The target is the bacterial bleomycin resistance protein.

Target sequence: MPTLKAAIPILPTDDMDKALAFYTERLGFTEKFRDNEKAPKYVGIERDGIELHLVEVTPAKTAKLVASQTMCRFPVDDVDALYKEFNKHKDVIHPNGKLATKPWGTREFGVLDPAGVCLTFFVLS

Starting binder: MKSNQKVPKELLIYLFSFLDSFRLYIKDNEIAAELGDSLEDLFEENGGQDNPTGGSVLSILKEIYEEFKDDFLDFQKNNVKSFIEFFE

Computed backbone of the complex, before any changes:
Amino acid sequence: MPTLKAAIPILPTDDMDKALAFYTERLGFTEKFRDNEKAPKYVGIERDGIELHLVEVTPAKTAKLVASQTMCRFPVDDVDALYKEFNKHKDVIHPNGKLATKPWGTREFGVLDPAGVCLTFFVLS
Amino acid sequence: MKSNQKVPKELLIYLFSFLDSFRLYIKDNEIAAELGDSLEDLFEENGGQDNPTGGSVLSILKEIYEEFKDDFLDFQKNNVKSFIEFFE
């Protein structure tokens, strides 16, 4: 019986260099491929078997509009450990997205990527 | 959804986590904190561990919308209105 294996989100950016630095240097993703060695417009990244693609969107206003309406929620095995890892960087954890246990049944924290994509990391509690 | 019907837990988790994420887009940190606090307080006051009813969720959505609508992005305002319509 055929099964789906995964979904690969394609996330917008107005500045590929900034996005790559953020995901690889701060969030621990590894670059898998790029469409062009200089000024890539499409890049694949991966962490822990989770694949994301980044696509250049122009103009920057359009990229930010799409990004701010894009939300990714990542269930994780140990949200406290991941929070500690990300919190080693000054500019990753959003001041309003600090790790907290929510009364509706999650323990989670939130991050905005450079374009404004909302990334939430959580466990059910 | 009927006013006296308890809302499924899965819908509550998605709805309140979605609303809570709006804090990341609010520039005024005090207002962002107030939104988070209001969501938690209203949820707990309106059923909490026994899950809010559709009428309770509607009341929460209306209060949050009226208090914070001027701090929401345009699409966020529209999303809250759509949730209000769903629970009416």

Every structure described here, and every gain, loss or lack of change, is a computed prediction rather than a measurement.

## Mutant 1: p.Glu40Met

The starting design is the first incumbent. Its Glu40, in helix 2, forms a salt bridge with the target's Lys102 and rests against Pro103 and Trp104. With methionine in its place, the model finds binding about as likely as before.

Met40 keeps the contacts with both rings but cannot form the bridge, and the binder's Leu24 loses touch with target Val111. The bridge seems to be worth little, as is common for charge pairs exposed to water. The incumbent stays.

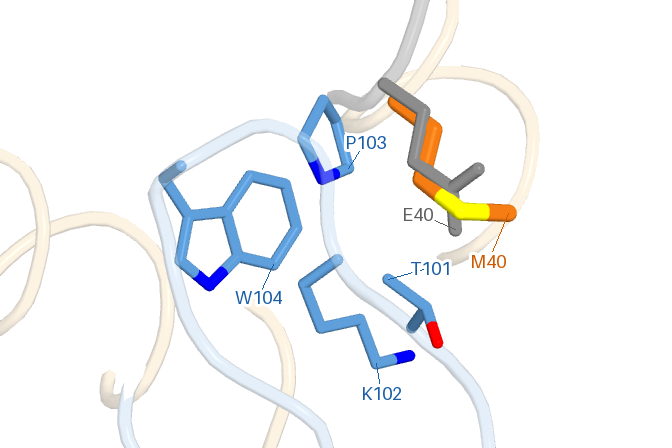
The p.Glu40Met site, with the old side chain in gray, the new one in orange, and target Thr101, Lys102, Pro103 and Trp104 in blue. Dashes in these pictures mark polar contacts in a single prediction; the discussion ignores those that don't recur across predictions.

## Mutant 2: p.Phe43Trp

Phe43, also in the binder's helix 2, lies against target Pro103 and Trp104. Enlarging it to tryptophan leaves the predicted chance of binding essentially unchanged, and the mutation is not kept.

Trp43 covers the same residues, so a larger aromatic ring appears acceptable. Any benefit may be offset nearby, where the binder's Glu40 loses its salt bridge and Glu44 its contact with target Pro103.

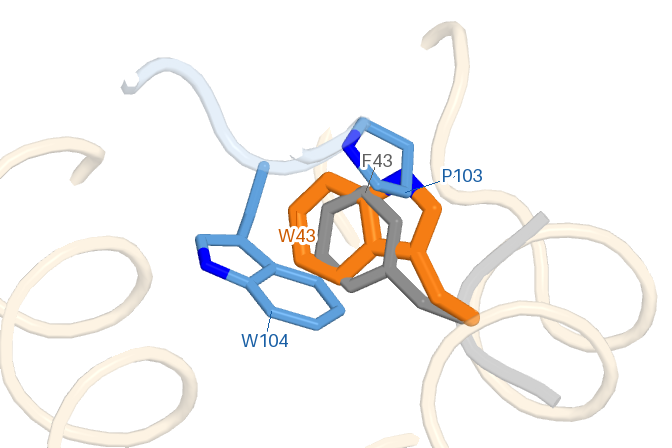
The p.Phe43Trp mutation beside target Pro103 and Trp104.

## Mutant 3: p.Phe18Tyr and p.Glu40Asp

One mutation adds a hydroxyl to Phe18, which sits in helix 1 against target Met71. The other shortens Glu40, the partner of target Lys102. By the model, the pair makes binding neither more nor less likely.

Tyr18 only grazes Met71, while Asp40 holds the salt bridge and target Pro103 but no longer reaches Trp104. These losses look inexpensive, though the mutations could be masking each other. Neither is carried forward.

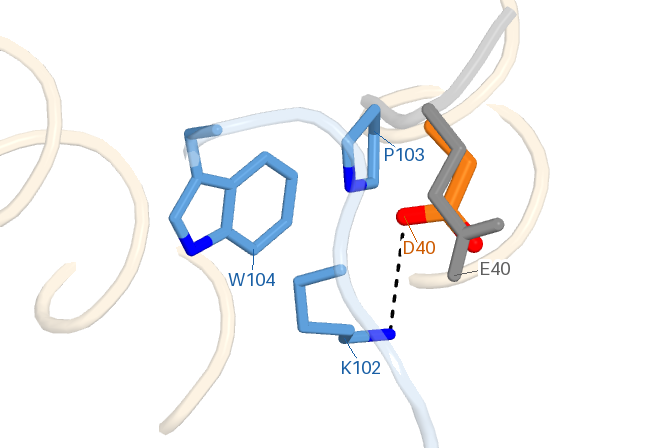
The p.Glu40Asp mutation with target Lys102, Pro103 and Trp104.

## Mutant 4: p.Ile26Met and p.Ala32Lys

Both binder positions are near target Asn96: Ile26 brushes it from a loop, and Ala32 sits against it from helix 2. This mutant is far less likely to bind, by the model, and is dropped.

It cannot be placed reliably on the target, so there are no new contacts to read. A long, charged lysine may not fit where alanine did, but the methionine could also be responsible.

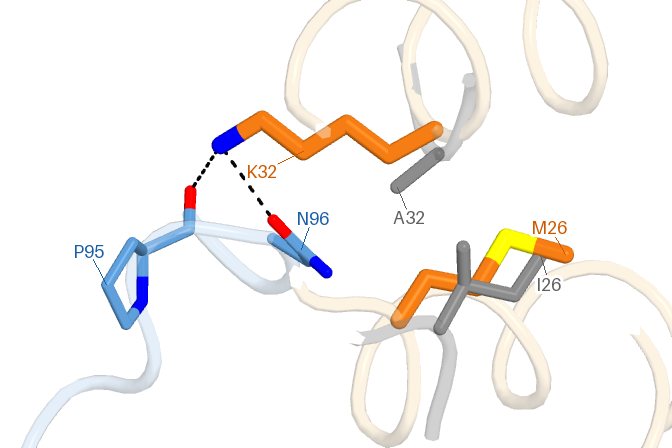
The p.Ala32Lys and p.Ile26Met mutations near target Pro95 and Asn96.

## Mutant 5: p.Phe43Ser and p.Glu44Asp

Here two helix 2 side chains shrink: Phe43, which covers target Pro103 and Trp104, and Glu44, which touches Pro103. Binding becomes less likely in the model, so the incumbent stands.

Both new residues still meet Pro103, but Ser43 misses Trp104, and the binder's Lys9 loses its hydrogen bond to that tryptophan's backbone. Lost aromatic packing is a plausible cause, although its effect cannot be separated from that of Asp44.

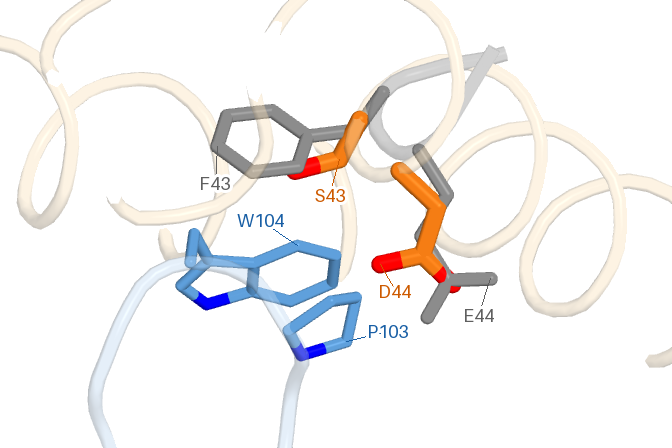
The p.Phe43Ser and p.Glu44Asp mutations beside target Pro103 and Trp104.

## Mutant 6: p.Glu40Phe

An aromatic ring replaces the glutamate that contacts target Lys102, Pro103 and Trp104. The computed likelihood of binding hardly moves.

Phe40 touches only Pro103, and elsewhere the binder's Ser17 gains a hydrogen bond to target Arg73. Position 40 appears to need neither a charge nor a particular shape. The incumbent keeps its glutamate.

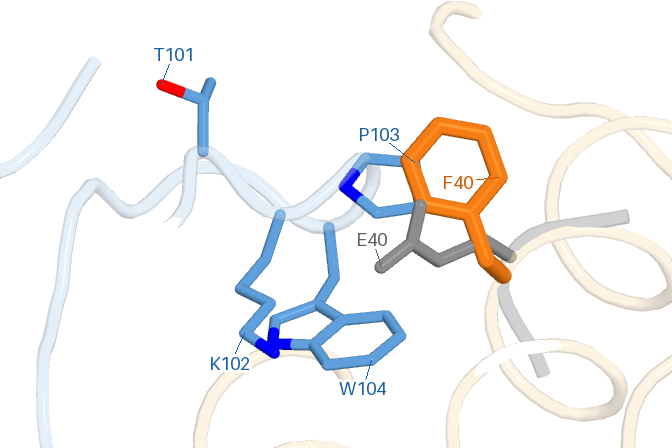
The p.Glu40Phe mutation with target Thr101, Lys102, Pro103 and Trp104.

## Mutant 7: p.Glu40Asp and p.Glu44His

Both of these binder glutamates lean on target Pro103, and Glu40 also reaches Lys102 and Trp104. The model rates the double mutant less likely to bind, and it is set aside.

Asp40 and His44 each contact only Pro103. Since losing the salt bridge is tolerated in other mutants, suspicion falls on His44 or on the combination, but the contacts offer no clear explanation.

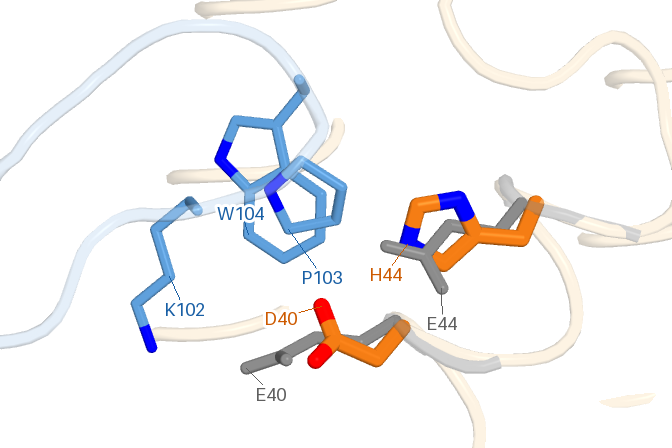
The p.Glu40Asp and p.Glu44His mutations with target Lys102, Pro103 and Trp104.

## Mutant 8: p.Arg23Leu and p.Leu39Tyr

Arg23, in helix 1, lies along target Asn96 and hydrogen bonds with it, close to the like charge of Lys102. Leu39, in helix 2, touches target Trp104. With both replaced, the design is about as likely to bind as the incumbent, by the model, and is not adopted.

Leu23 retains only the hydrogen bond from its own backbone to Asn96, and Tyr39 still meets Trp104. Relief from charge repulsion may balance the lost contacts.

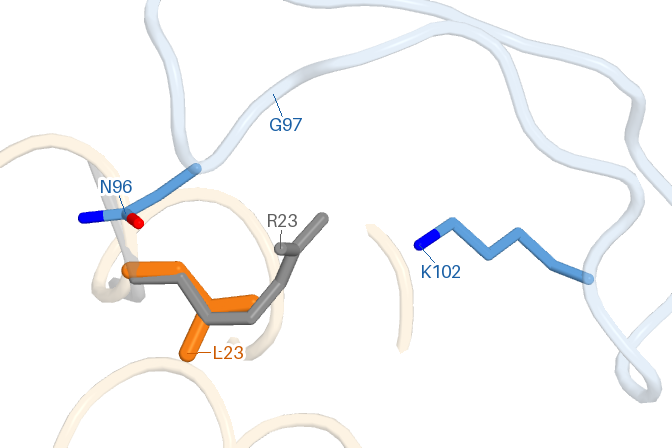
The p.Arg23Leu mutation near target Asn96, Gly97 and Lys102.

## Mutant 9: p.Phe16Ile

Phe16 presses against target Trp104 from helix 1. Isoleucine keeps the position hydrophobic but trades a flat ring for a branched chain. The model's verdict is that binding becomes far less likely.

No dependable arrangement of the complex emerges. Hydrophobicity alone seems insufficient here: the ring's shape probably suits Trp104, and isoleucine's branching near the backbone may also disturb the helix. Phe16 stays.

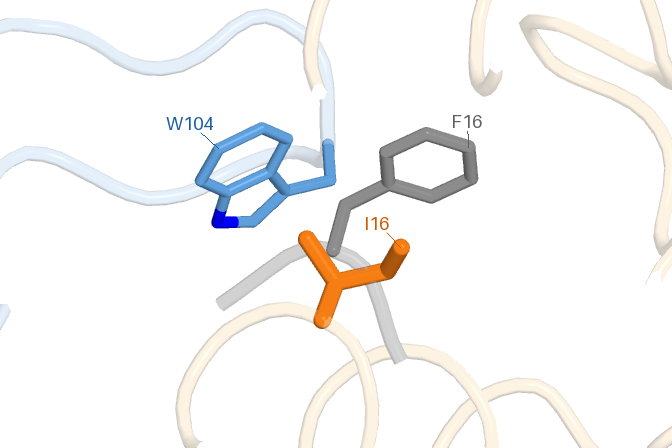
The p.Phe16Ile mutation next to target Trp104.

## Mutant 10: p.Asp20Ala

Asp20, in helix 1, touches target Trp104 and forms a salt bridge with Lys102, but also sits near the target's negative Glu108. Cutting it back to alanine makes no real difference to the modelled chance of binding.

Ala20 still touches Trp104, while the binder's Leu24 slips off target Val111. Removing an attraction and a repulsion together may roughly cancel. The incumbent is unchanged.

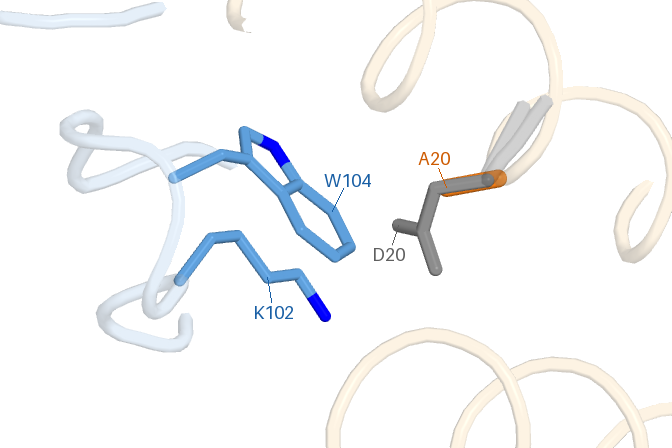
The p.Asp20Ala mutation with target Lys102 and Trp104.

## Mutant 11: p.Arg23Lys

This mutation keeps the positive charge of Arg23, which hydrogen bonds with target Asn96 near Lys102, but puts it on a slimmer side chain. The mutant is more likely to bind, by the model, and becomes the incumbent.

Lys23 still lies against Asn96 and bonds to its backbone, and it remains near Lys102. The hydrogen bond from its own backbone disappears, as does the contact between binder Leu24 and target Val111. With nothing visibly gained, the contacts do not explain the improvement.

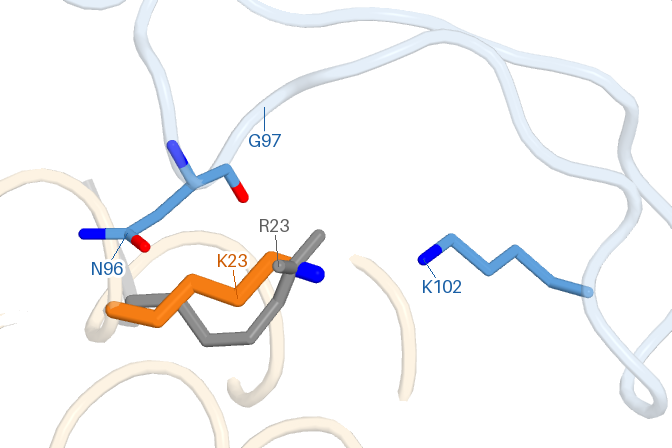
The p.Arg23Lys mutation near target Asn96, Gly97 and Lys102.

## Mutant 12: p.Leu39His

In the incumbent that now carries Lys23, histidine replaces the helix 2 leucine resting on target Trp104. The predicted likelihood of binding falls sharply, and Leu39 is retained.

The model finds no trustworthy placement for this mutant. Tyrosine is tolerated here alongside p.Arg23Leu, so a ring as such is unlikely to be the trouble. Histidine may simply be too polar for this spot.

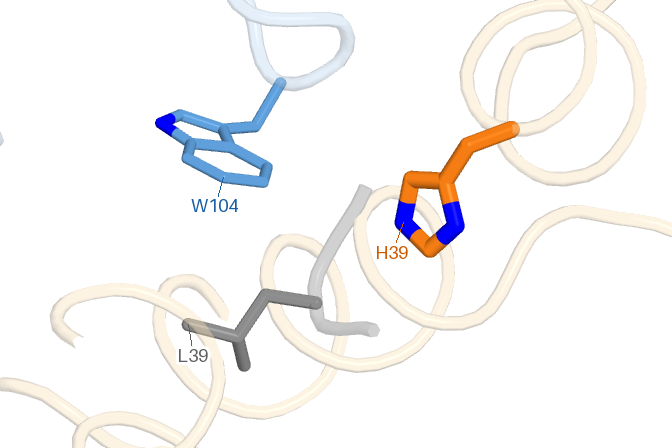
The p.Leu39His mutant laid onto the earlier design's pose, beside target Trp104.

## Mutant 13: p.Ser17Asp

Ser17, in helix 1, hydrogen bonds to target Trp104 and Glu108. With a negatively charged aspartate there, the model sees much the same chance of binding.

Asp17 keeps the bond to Trp104 and gains a salt bridge with target Arg73, but now faces Glu108 as a like charge. The binder's Tyr25 also loses contact with target Cys118. Gains and costs appear to even out, and serine stays.

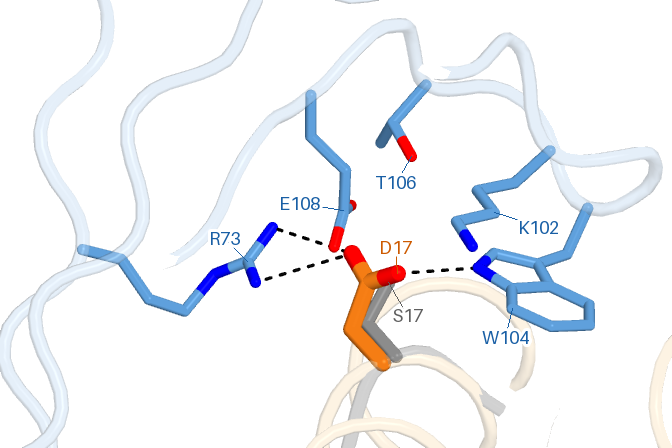
The p.Ser17Asp mutation among target Arg73, Lys102, Trp104, Thr106 and Glu108.

## Mutant 14: p.Asp20Lys

This mutation reverses the charge of Asp20, which pairs with target Lys102, touches Trp104 and lies near Glu108. According to the model, the result is far less likely to bind, so it is discarded.

Lys20 does form a salt bridge with Glu108, and it contacts Trp104 and Lys102. Because alanine is tolerated here, the missing aspartate is probably not the main problem. More plausibly, a long positive side chain fits badly near the target's Lys102 and the binder's own Lys23.

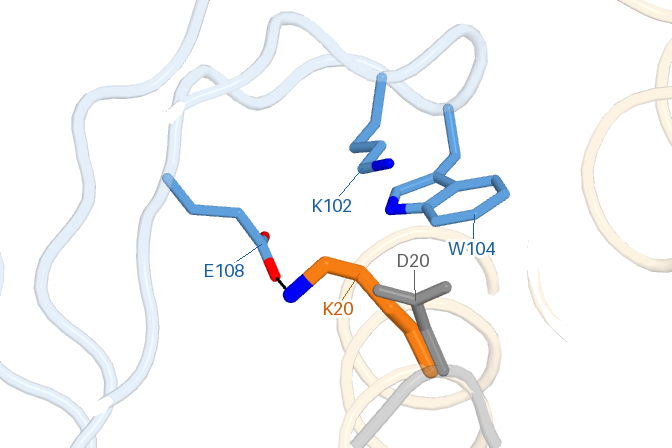
The p.Asp20Lys mutation with target Lys102, Trp104 and Glu108.

## Mutant 15: p.Leu24Ala and p.Phe75Ile

Leu24, in helix 1, nestles among target His94, Asn96, Gly110 and Leu112. Phe75, in helix 4, lies against target Ser68 and Gln69. Shrinking both makes binding less likely in the model, and the incumbent holds.

Ala24 keeps only its contact and backbone hydrogen bond with His94, while Ile75 touches target Leu65 and Gln69. Hydrogen bonds shift too: binder Ser17 switches from target Glu108 to Arg73, binder Asn79 picks up Gln69, and binder Asn29 lets go of Asn96. Emptying the leucine's niche may account for the decline, but neither mutation is tested alone.

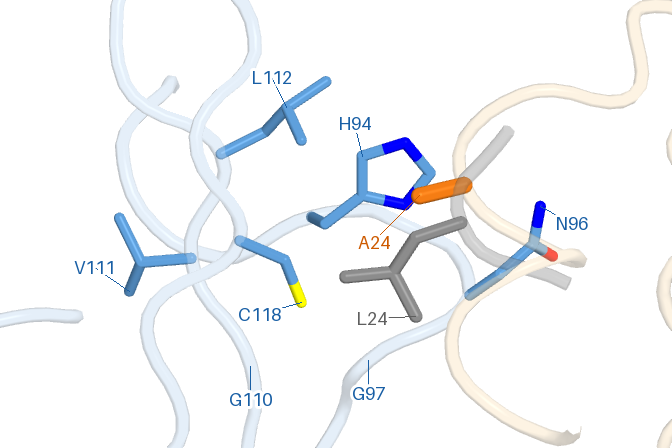
The p.Leu24Ala mutation among target His94, Asn96, Gly97, Gly110, Val111, Leu112 and Cys118.

## Mutant 16: p.Phe18Tyr and p.Phe75His

Two binder phenylalanines become more polar rings: Phe18, against target Met71, and Phe75, against target Ser68 and Gln69. By the model, this mutant is far more likely to bind, and it takes over as the incumbent.

His75 hydrogen bonds to the side chain and backbone of Ser68 while still touching Gln69. Tyr18 only skims target Met71 and Arg73, but the binder's Tyr14 gains a backbone hydrogen bond to Arg73 and contact with target Phe122. Binder Ser17 gives up its bond to target Trp104.

Histidine plausibly suits the polar Ser68 patch better than phenylalanine, and p.Phe18Tyr brings no gain when paired with p.Glu40Asp. That hints at His75, but without single mutants the credit belongs to the pair.

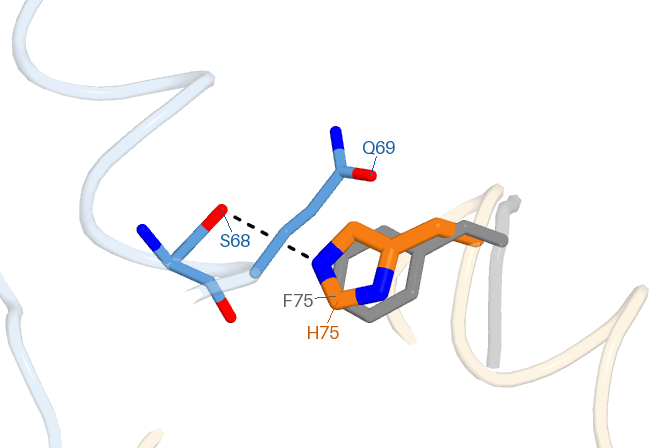
The p.Phe75His mutation beside target Ser68 and Gln69.

## Mutant 17: p.Ile13Val and p.Tyr18Asn

Both mutations shorten helix 1 side chains. In the incumbent, Ile13 touches target Leu124, and Tyr18 lies at the fringe of target Met71 and Arg73. The model judges the mutant less likely to bind, and neither change is kept.

Val13 meets target Thr106 instead, and Asn18 just brushes Met71. Binder Ser17 regains its bond to target Trp104, but binder Tyr14 loses its hold on Arg73 and Phe122. One or both of the larger residues may help position this stretch of helix.

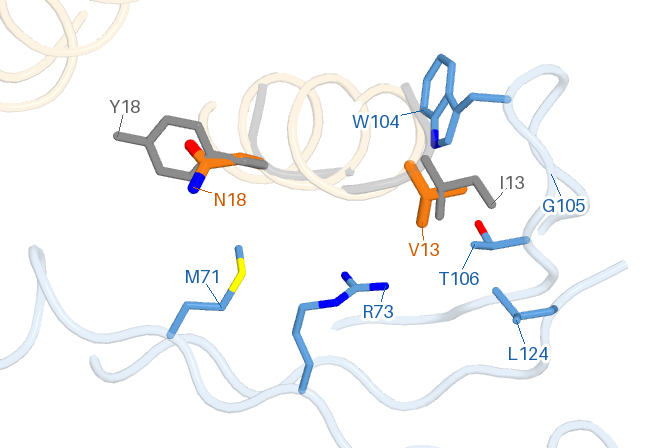
The p.Ile13Val and p.Tyr18Asn mutations with target Met71, Arg73, Trp104, Gly105, Thr106 and Leu124.

## The final design

The best design is mutant 16, which carries p.Phe18Tyr, p.Arg23Lys and p.Phe75His. The model is confident about its interface and finds it far more likely to bind than the starting design.

Final binder: MKSNQKVPKELLIYLFSYLDSFKLYIKDNEIAAELGDSLEDLFEENGGQDNPTGGSVLSILKEIYEEFKDDFLDHQKNNVKSFIEFFE

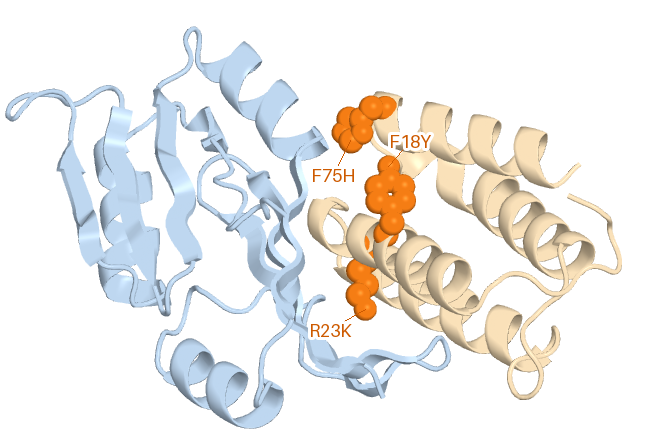
The whole final complex, with the target in pale blue, the binder in pale orange, and side chains that differ from the start as orange spheres.

## What this target wants

The predictions favor a hydrophobic cradle around the target's Pro103 and Trp104. On the binder, that means phenylalanine at 16, leucine or perhaps tyrosine at 39, and probably a large aromatic ring at 43. Isoleucine at 16 and histidine at 39 are strongly disfavored. Position 40 is permissive, while glutamate remains the safer choice at 44.

Near the target's His94 and Asn96, the model prefers lysine to arginine at binder position 23. Paired mutations also suggest keeping a bulky leucine at 24, isoleucine at 26 and a small alanine at 32.

The largest predicted gain comes from two polar rings together: histidine at 75, hydrogen bonding to target Ser68, and tyrosine at 18. With them, the binder's Tyr14 settles against target Arg73 and Phe122, an arrangement lost when positions 13 and 18 are both shortened.

Salt bridges seem to count for less than close packing and well-placed hydrogen bonds, since neither removing nor adding one improves the predictions here. Serine or aspartate serves at binder position 17, and aspartate or alanine at 20. Lysine at 20 is best avoided, even though it finds an oppositely charged partner on the target.